The binder covers a largely helical surface of the target, a DUF6455 domain-containing protein from Phyllobacteriaceae. This surface runs from the N-terminus along a nonpolar helix face, across a loop and onto another helix bearing aromatic side chains. The binder is a three-helix miniprotein of 69 residues. All structures and binding effects described here are computed, not measured.

Target sequence: MRVIEAVAARLDQPVKMAGNLGIDLPSSGLWSENQIRNAIWRCIFCRHGSECAEWVNAGTPGVPGFCRNREFYLGRVRDAA

Starting binder: SNEEEEEEELEKKITILIFKIIDKMMRKGGKNGGKGFIKLLEIVKKLKNLPPREIIKALEEILKKIEAA

Predicted complex (target, then binder):
Amino acid sequence: MRVIEAVAARLDQPVKMAGNLGIDLPSSGLWSENQIRNAIWRCIFCRHGSECAEWVNAGTPGVPGFCRNREFYLGRVRDAA
Amino acid sequence: SNEEEEEEELEKKITILIFKIIDKMMRKGGKNGGKGFIKLLEIVKKLKNLPPREIIKALEEILKKIEAA
């Protein structure tokens, strides 16, 4: 797989995860650019890519325990509520 | 050197450029937290359909714009 395609796939993961939580990550305004950048880096270097894809594609509620972005997702969700 | 070695070098350059863009594009923010990300998604999805040399040219142009701003 070409690098550009791999990066594209990893950028989609946080969008889908947030979407399953009811948040449109790109337009929500809930996170600073630094927070999103750091979350992107965690996904690019994540070793659980296949597990993550299965989780989000199944529409599973919540954030999986292996995810290094749990506080990114759930911290903002709690604060916004 | 051979064509296989050249292809690997192009992919390494794409990696370096895209990682620099990710880092720099979003470092200037504090405002509009999602706008940089939307632009990054659009860039990546558009460029993935191009040959590697065209991807490199486009990424270099984008990086120059980021650094000039």

Every edit is made in the binder, and each design is compared with the incumbent, the best design so far.

## Positions 31 and 40

What happens on changing lysine 31 to alanine and leucine 40 to glutamine? The design underperforms in silico by a wide margin and cannot be placed reliably on the target. Binder Lys31 has no lasting contact to lose, whereas Leu40 rests against target Leu11. A polar amide beside that leucine is the likelier problem, though the edits are not separated.

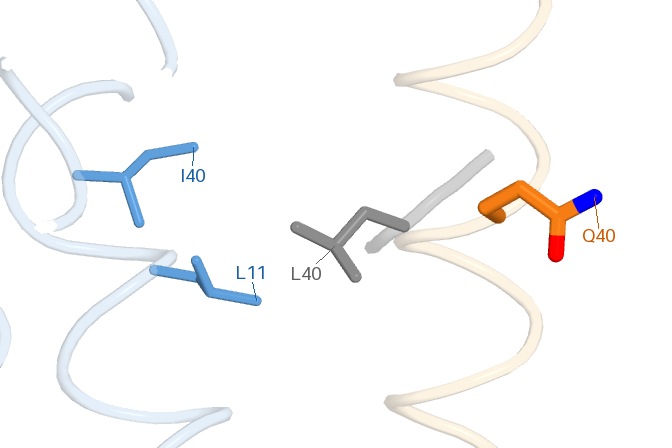
Leucine 40 to glutamine, overlaid on the incumbent's pose near target Leu11 and Ile40, with the old side chain gray, the new one orange and target residues blue. In every panel, a dashed line is a polar contact in that particular model; the discussion ignores those that don't recur across predictions.

## Positions 19, 40, 44 and 51

How does the binder respond to phenylalanine 19 to asparagine, leucine 40 to phenylalanine, valine 44 to serine and proline 51 to valine? The result is a large predicted loss. Binder Asn19 hydrogen-bonds to target Trp41 but gives up the ring's contacts with Ile44 and Phe45. Of the target's Ile4, Val7, Ala8 and Leu11, the new serine reaches only Ala8. Binder Phe40 still meets target Leu11, and position 51 is peripheral. One hydrogen bond seems poor compensation for so much nonpolar contact.

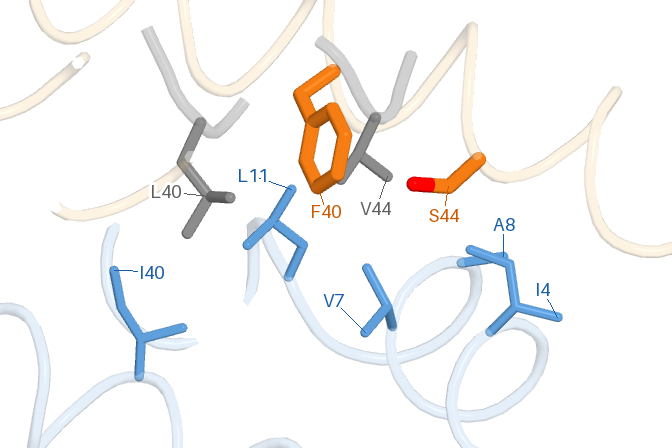
Valine 44 to serine and leucine 40 to phenylalanine, with target Ile4, Val7, Ala8, Leu11 and Ile40.

## Positions 19, 35, 41 and 45

What about phenylalanine 19 to methionine, lysine 35 to methionine, leucine 41 to phenylalanine and lysine 45 to asparagine? This set is predicted to weaken binding greatly, and no dependable complex emerges. It removes the ring facing target Trp41, enlarges a side chain against target Leu11 and takes away the charge paired with target Asp12. Any of these could matter; binder Lys35 only grazes target Pro26.

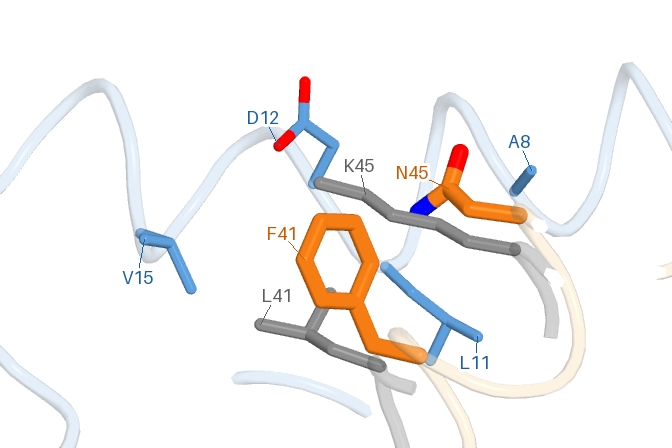
Leucine 41 to phenylalanine and lysine 45 to asparagine, with target Ala8, Leu11, Asp12 and Val15.

## Positions 19 and 38

Does the picture change with phenylalanine 19 to alanine and isoleucine 38 to leucine? This design underperforms in silico. Binder Leu38 keeps target Pro26 and adds Ile40, but the alanine loses hold of target Trp41, Ile44 and Phe45, and the binder shifts. A methyl group is probably too small to cover that patch.

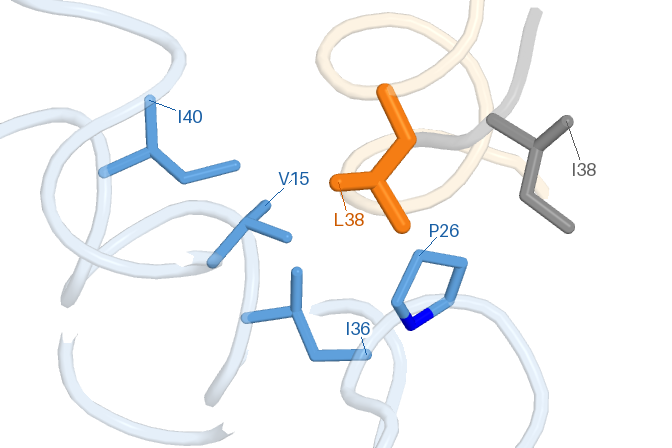
Isoleucine 38 to leucine, with target Val15, Pro26, Ile36 and Ile40.

## Positions 11 and 52

What follows from glutamate 11 to glutamine and proline 52 to leucine? The pair is predicted to strengthen binding and becomes the incumbent. Binder Gln11 retains the contact and backbone hydrogen bond with target Val3 and now also lies against Arg2. Residue 52 only skims that arginine, before and after. The added contact may help, although either edit could be responsible, and binder Lys45 loses its salt bridge to target Asp12 in this model.

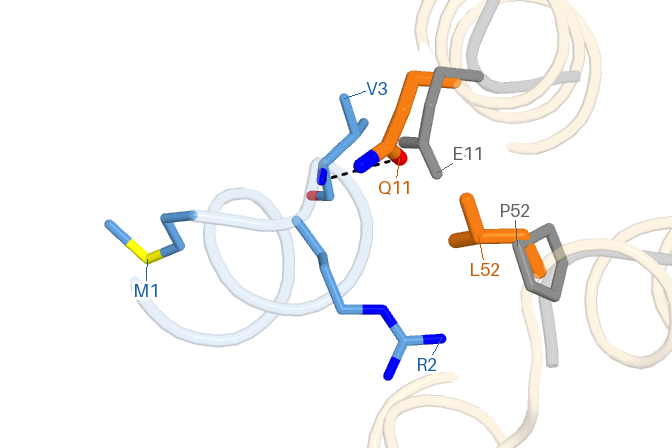
Glutamate 11 to glutamine and proline 52 to leucine, with target Met1, Arg2 and Val3.

## Positions 26, 49, 50 and 52

Where do methionine 26 to tryptophan, asparagine 49 to glutamate, leucine 50 to aspartate and leucine 52 to glutamine lead? They bring a heavy predicted loss, with no trustworthy binding arrangement. Binder Met26 fits against target Ile36, Arg37 and Ile40, where an indole may be too bulky. The other three sit near target Arg2, which residue 50 hydrogen-bonds through its backbone. Acids there might seem complementary, but could disturb the binder's loop.

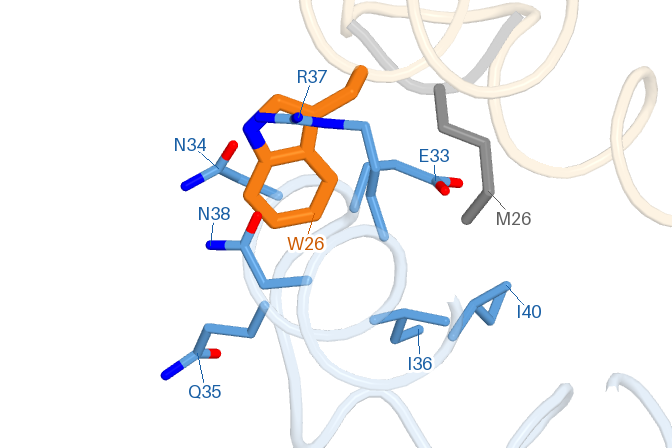
Methionine 26 to tryptophan, overlaid on the incumbent's pose near target Glu33, Ile36, Arg37 and Ile40.

## Positions 26, 37, 44 and 48

How do methionine 26 to leucine, phenylalanine 37 to leucine, valine 44 to leucine and lysine 48 to glutamate fare? Together they outperform the incumbent in silico, and all four are carried forward.

Binder Leu26 trades target Ile36 and Ile40 for Glu33, and its backbone hydrogen-bonds to target Arg37. Binder Leu37 keeps the target's Leu11, Val15, Leu25, Ile36 and Ile40, releasing only Pro26. At position 44, leucine gains target Val7 and loses Leu11. Binder Glu48 preserves the backbone bond to target Arg2 and contact with Ile4, though it approaches the like charge of Glu5.

New hydrogen bonds also join binder Asp23 to target Trp41, binder Gly30 to target Glu33, and binder Asn32 to target Pro26, while two other glycine bonds to Glu33 disappear. The leucines may let the binder seat better, but no single edit can claim the gain.

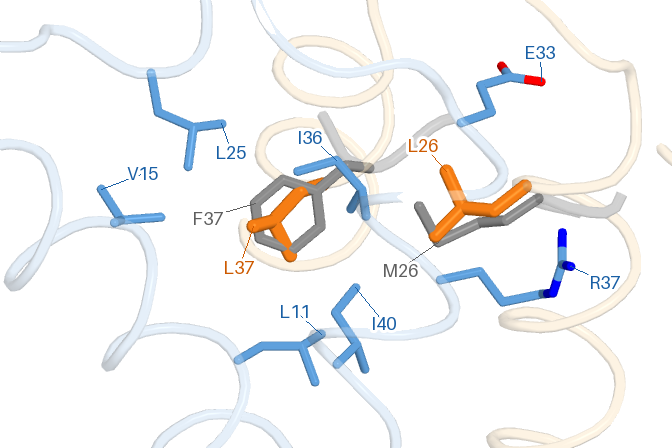
Phenylalanine 37 to leucine and methionine 26 to leucine, with target Leu11, Val15, Leu25, Glu33, Ile36, Arg37 and Ile40.

## Positions 33 and 55

What is the effect of glycine 33 to alanine and isoleucine 55 to glutamine? Binding is predicted to weaken sharply. The alanine touches target Ile36 but loses the glycine's backbone bond with Trp31, and the hydrogen bonds to target Trp41 and Arg37 also vanish. Binder residue 55 stays against target Ile4. The added methyl may displace a stretch where the two backbones meet.

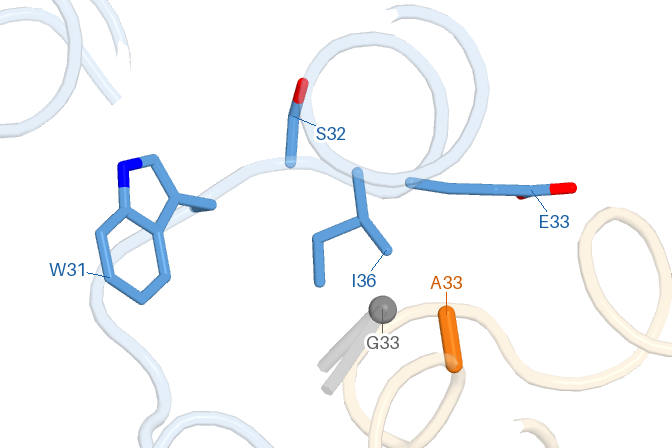
Glycine 33 to alanine, with target Trp31, Ser32, Glu33 and Ile36.

## Positions 36 and 55

And if isoleucine 55 to glutamine comes with glycine 36 to alanine? The design performs about as well as the incumbent in silico and is not kept. Binder Ala36 adds a contact with target Glu33, and Gln55 still meets target Ile4, while the binder's Gln11 and Glu48 each lose a contact. The glutamine can evidently be accommodated, which points toward position 33 in the previous loss.

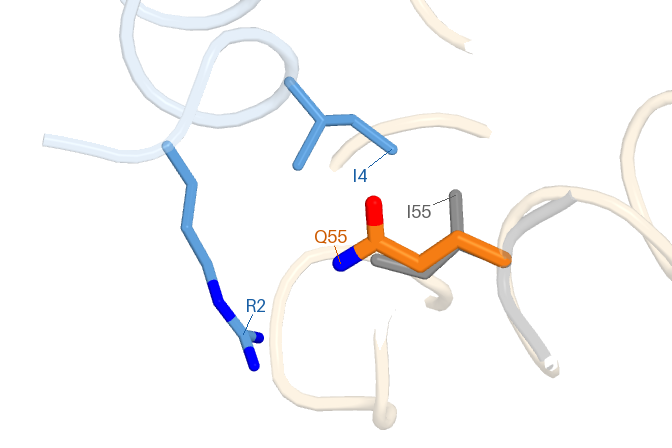
Isoleucine 55 to glutamine, with target Arg2 and Ile4.

## Positions 1 and 55

How does serine 1 to asparagine combine with isoleucine 55 to glutamine? Here the outcome is a predicted loss. Binder residue 1 stays clear of the target, and Gln55 again reaches target Ile4. Binder Gln11 leaves target Arg2 and binder Glu48 leaves target Ile4, but both also happen in the preceding design, so the contacts do not explain the difference.

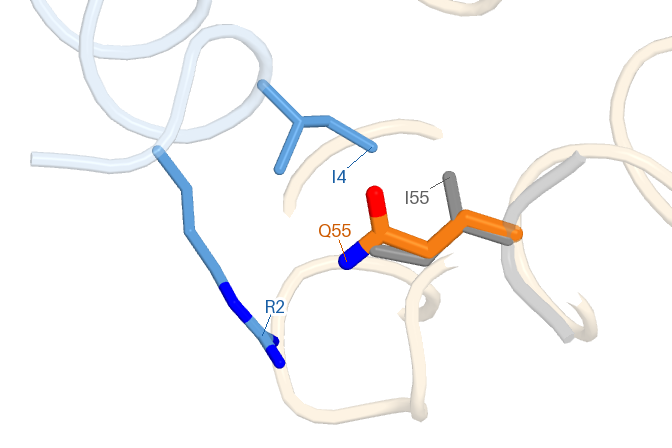
Isoleucine 55 to glutamine in this design, beside target Arg2 and Ile4.

## Positions 27 and 30

What do arginine 27 to tyrosine and glycine 30 to asparagine do in the binder's first loop? They underperform severely in silico. Both new residues merely brush target Arg37, and the glycine's backbone bond to target Glu33 is gone. Target Trp41 gains binder Leu26 but loses Phe19, Ile22 and Asp23. A reshaped loop may be unsettling the neighboring helix.

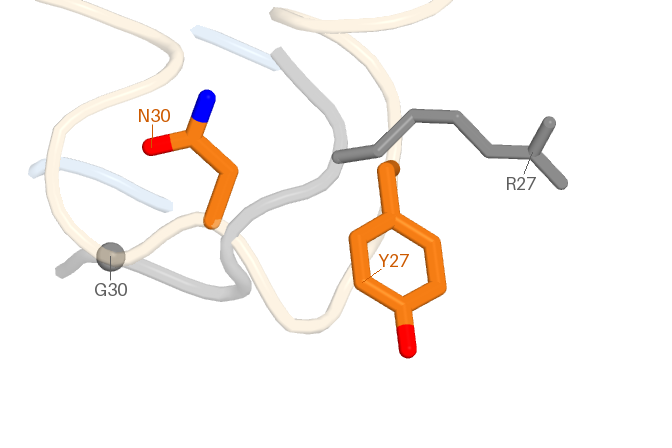
Arginine 27 to tyrosine and glycine 30 to asparagine, with the old binder overlaid on the new pose and no target residue near enough to draw.

## Positions 26, 27, 31 and 52

What comes of leucine 26 to alanine, arginine 27 to lysine, lysine 31 to arginine and leucine 52 to threonine? The predicted loss is large. Binder Ala26 still touches target Arg37 but loses the hydrogen bond to it and the contact with Glu33. Neither basic replacement engages the target steadily. Binder Thr52 gains a hydrogen bond to target Arg2, while those to target Pro26, Trp31 and Trp41 disappear. The smaller residue 26 may leave this region poorly supported.

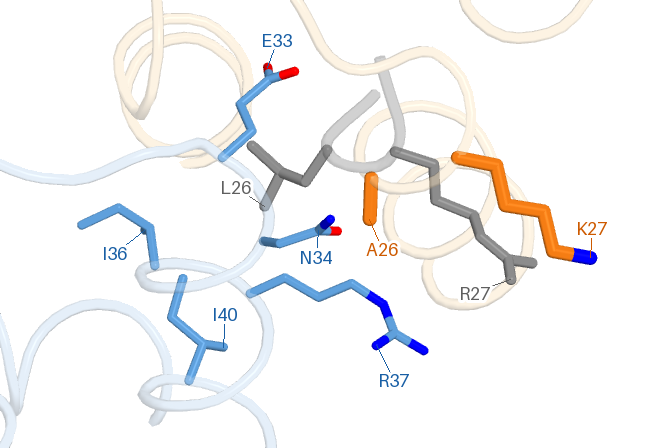
Leucine 26 to alanine and arginine 27 to lysine, with target Glu33, Asn34, Ile36, Arg37 and Ile40.

## Positions 11, 18, 25 and 44

What happens with glutamine 11 to methionine, isoleucine 18 to lysine, methionine 25 to glutamate and leucine 44 to lysine? Predicted binding weakens drastically, and the binder's placement becomes uncertain. Both lysines replace hydrocarbon side chains against target Ile4, where burying charge would be costly. Methionine also lacks the amide suited to the backbone of target Val3, and the new glutamate could repel target Glu33.

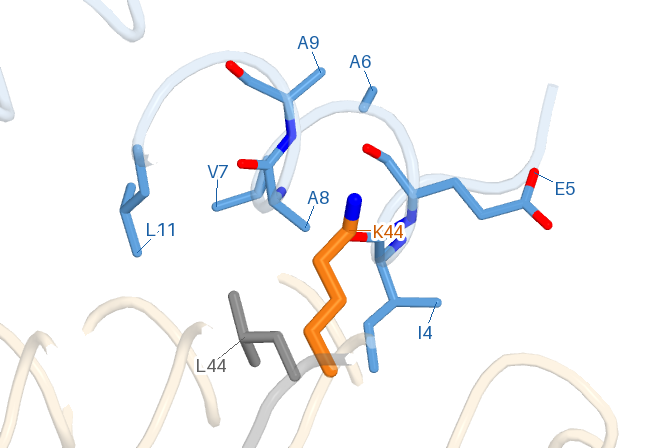
Leucine 44 to lysine, overlaid on the incumbent's pose near target Ile4, Val7, Ala8 and Leu11.

## Positions 22, 27, 44 and 48

How does the interface take isoleucine 22 to phenylalanine, arginine 27 to tryptophan, leucine 44 to methionine and glutamate 48 to histidine? The design underperforms badly in silico, without a convincing bound arrangement. A ring at binder position 22 may crowd target Trp41, and methionine may fit target Ile4, Val7 and Ala8 less snugly. Histidine removes the like charge near target Glu5, but any benefit is hidden. The tryptophan replaces a residue with only marginal contacts.

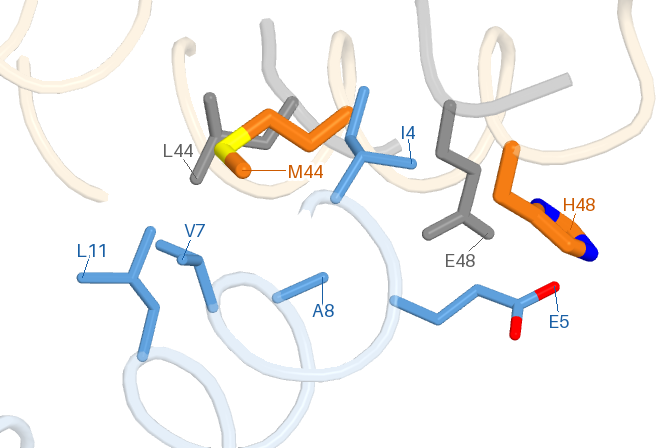
Leucine 44 to methionine and glutamate 48 to histidine, with target Ile4, Glu5, Val7, Ala8 and Leu11.

## Positions 11, 32, 33 and 48

What results from glutamine 11 to glutamate, asparagine 32 to histidine, glycine 33 to alanine and glutamate 48 to alanine? The combination is predicted to weaken binding. The binder's hydrogen bonds from positions 32 and 33 to target Pro26 and Trp31 disappear, as do those to Trp41 and Arg37, echoing the earlier alanine at 33. Binder Glu11 loses target Arg2. Binder Ala48 keeps its backbone bond to that arginine and avoids repelling target Glu5, but gives up target Ile4.

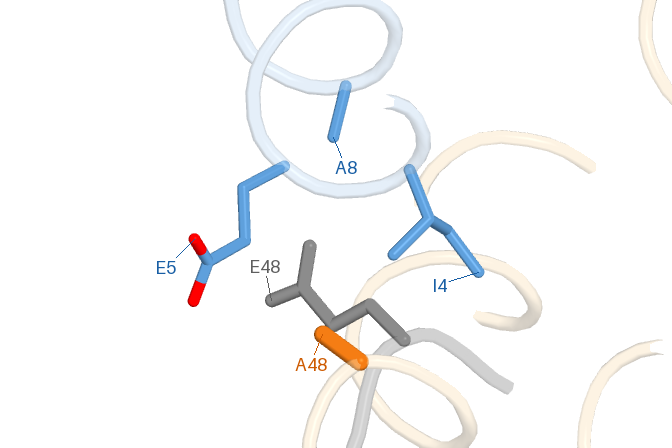
Glutamate 48 to alanine, with target Ile4, Glu5 and Ala8.

## Positions 34, 38, 45 and 52

What of glycine 34 to alanine, isoleucine 38 to leucine, lysine 45 to asparagine and leucine 52 to phenylalanine? A steep predicted loss follows, with no reliable complex to inspect. Binder Gly34 lies close to target Leu25, Pro26, Trp31 and Ile36, perhaps leaving no room for a methyl. The edits also reshape a side chain against target Val15 and Pro26 and remove the salt bridge to target Asp12, which is present in the incumbent. Position 52 is at the rim.

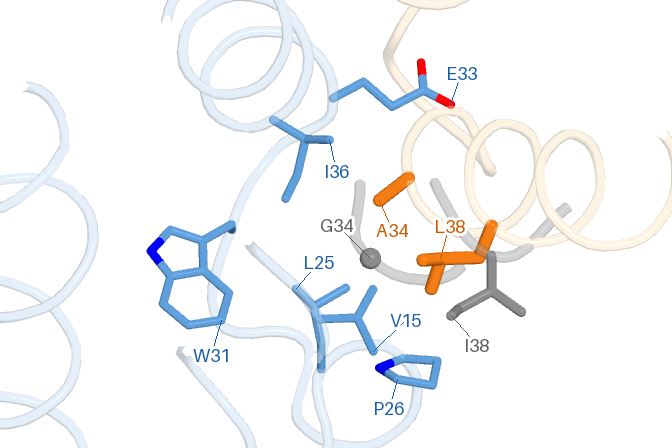
Glycine 34 to alanine and isoleucine 38 to leucine, overlaid on the incumbent's pose near target Val15, Leu25, Pro26, Trp31 and Ile36.

## Positions 20 and 51

Do lysine 20 to glutamate and proline 51 to serine make a difference? Predicted binding is essentially unchanged, and the incumbent stays. Binder residue 20 makes no steady contact with either charge, and residue 51 only grazes target Arg2 in both forms. Such outlying positions plausibly leave room for variation.

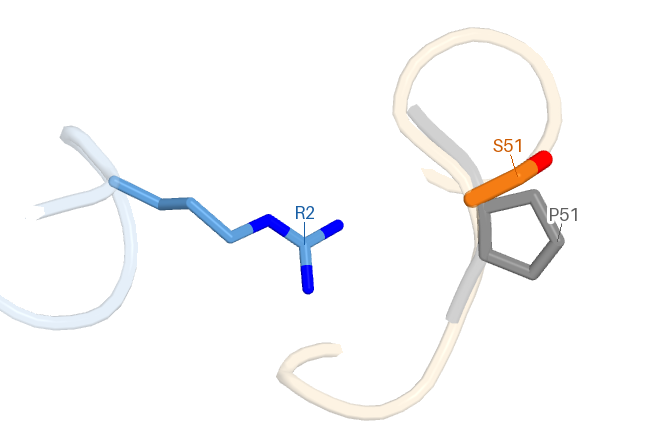
Proline 51 to serine, with target Arg2.

## What the target wants

The best design carries binder Gln11, Leu26, Leu37, Leu44, Glu48 and Leu52. It far outperforms the start in silico, with a confidently modelled interface.

Final binder: SNEEEEEEELQKKITILIFKIIDKMLRKGGKNGGKGLIKLLEILKKLENLPLREIIKALEEILKKIEAA

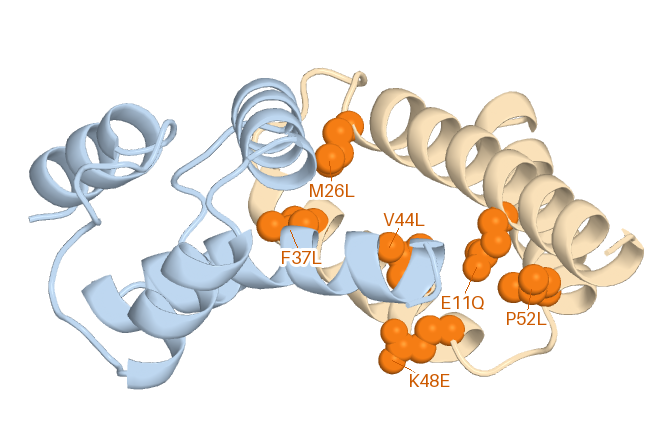
The final complex, with the target pale blue, the binder pale orange and side chains that differ from the start as orange spheres.

Because the edits come in groups, preferences at single positions are inferences. The predictions favor nonpolar coverage: binder Ile18, Leu44 and Ile55 around target Ile4, Leu37 amid the target's Leu11, Val15, Leu25, Ile36 and Ile40, and Ile38 against target Val15 and Pro26. They favor binder Phe19 against target Trp41, Ile44 and Phe45, supported by Ile22, and a medium-sized leucine at 26 beside target Arg37.

Around these contacts, the favored design uses binder Gln11 and the backbone at 48 and 50 to hold the target's N-terminus. Binder Asp23 pairs with target Trp41, binder Asn32 with the backbone of target Pro26, and binder Lys45 with target Asp12. Glycines at binder positions 30, 33 and 34 appear to let the backbones approach closely.

The predictions argue against replacing those glycines or Phe19, putting charged or polar side chains at 18, 40 or 44, and adding large rings at 22, 26 or 27.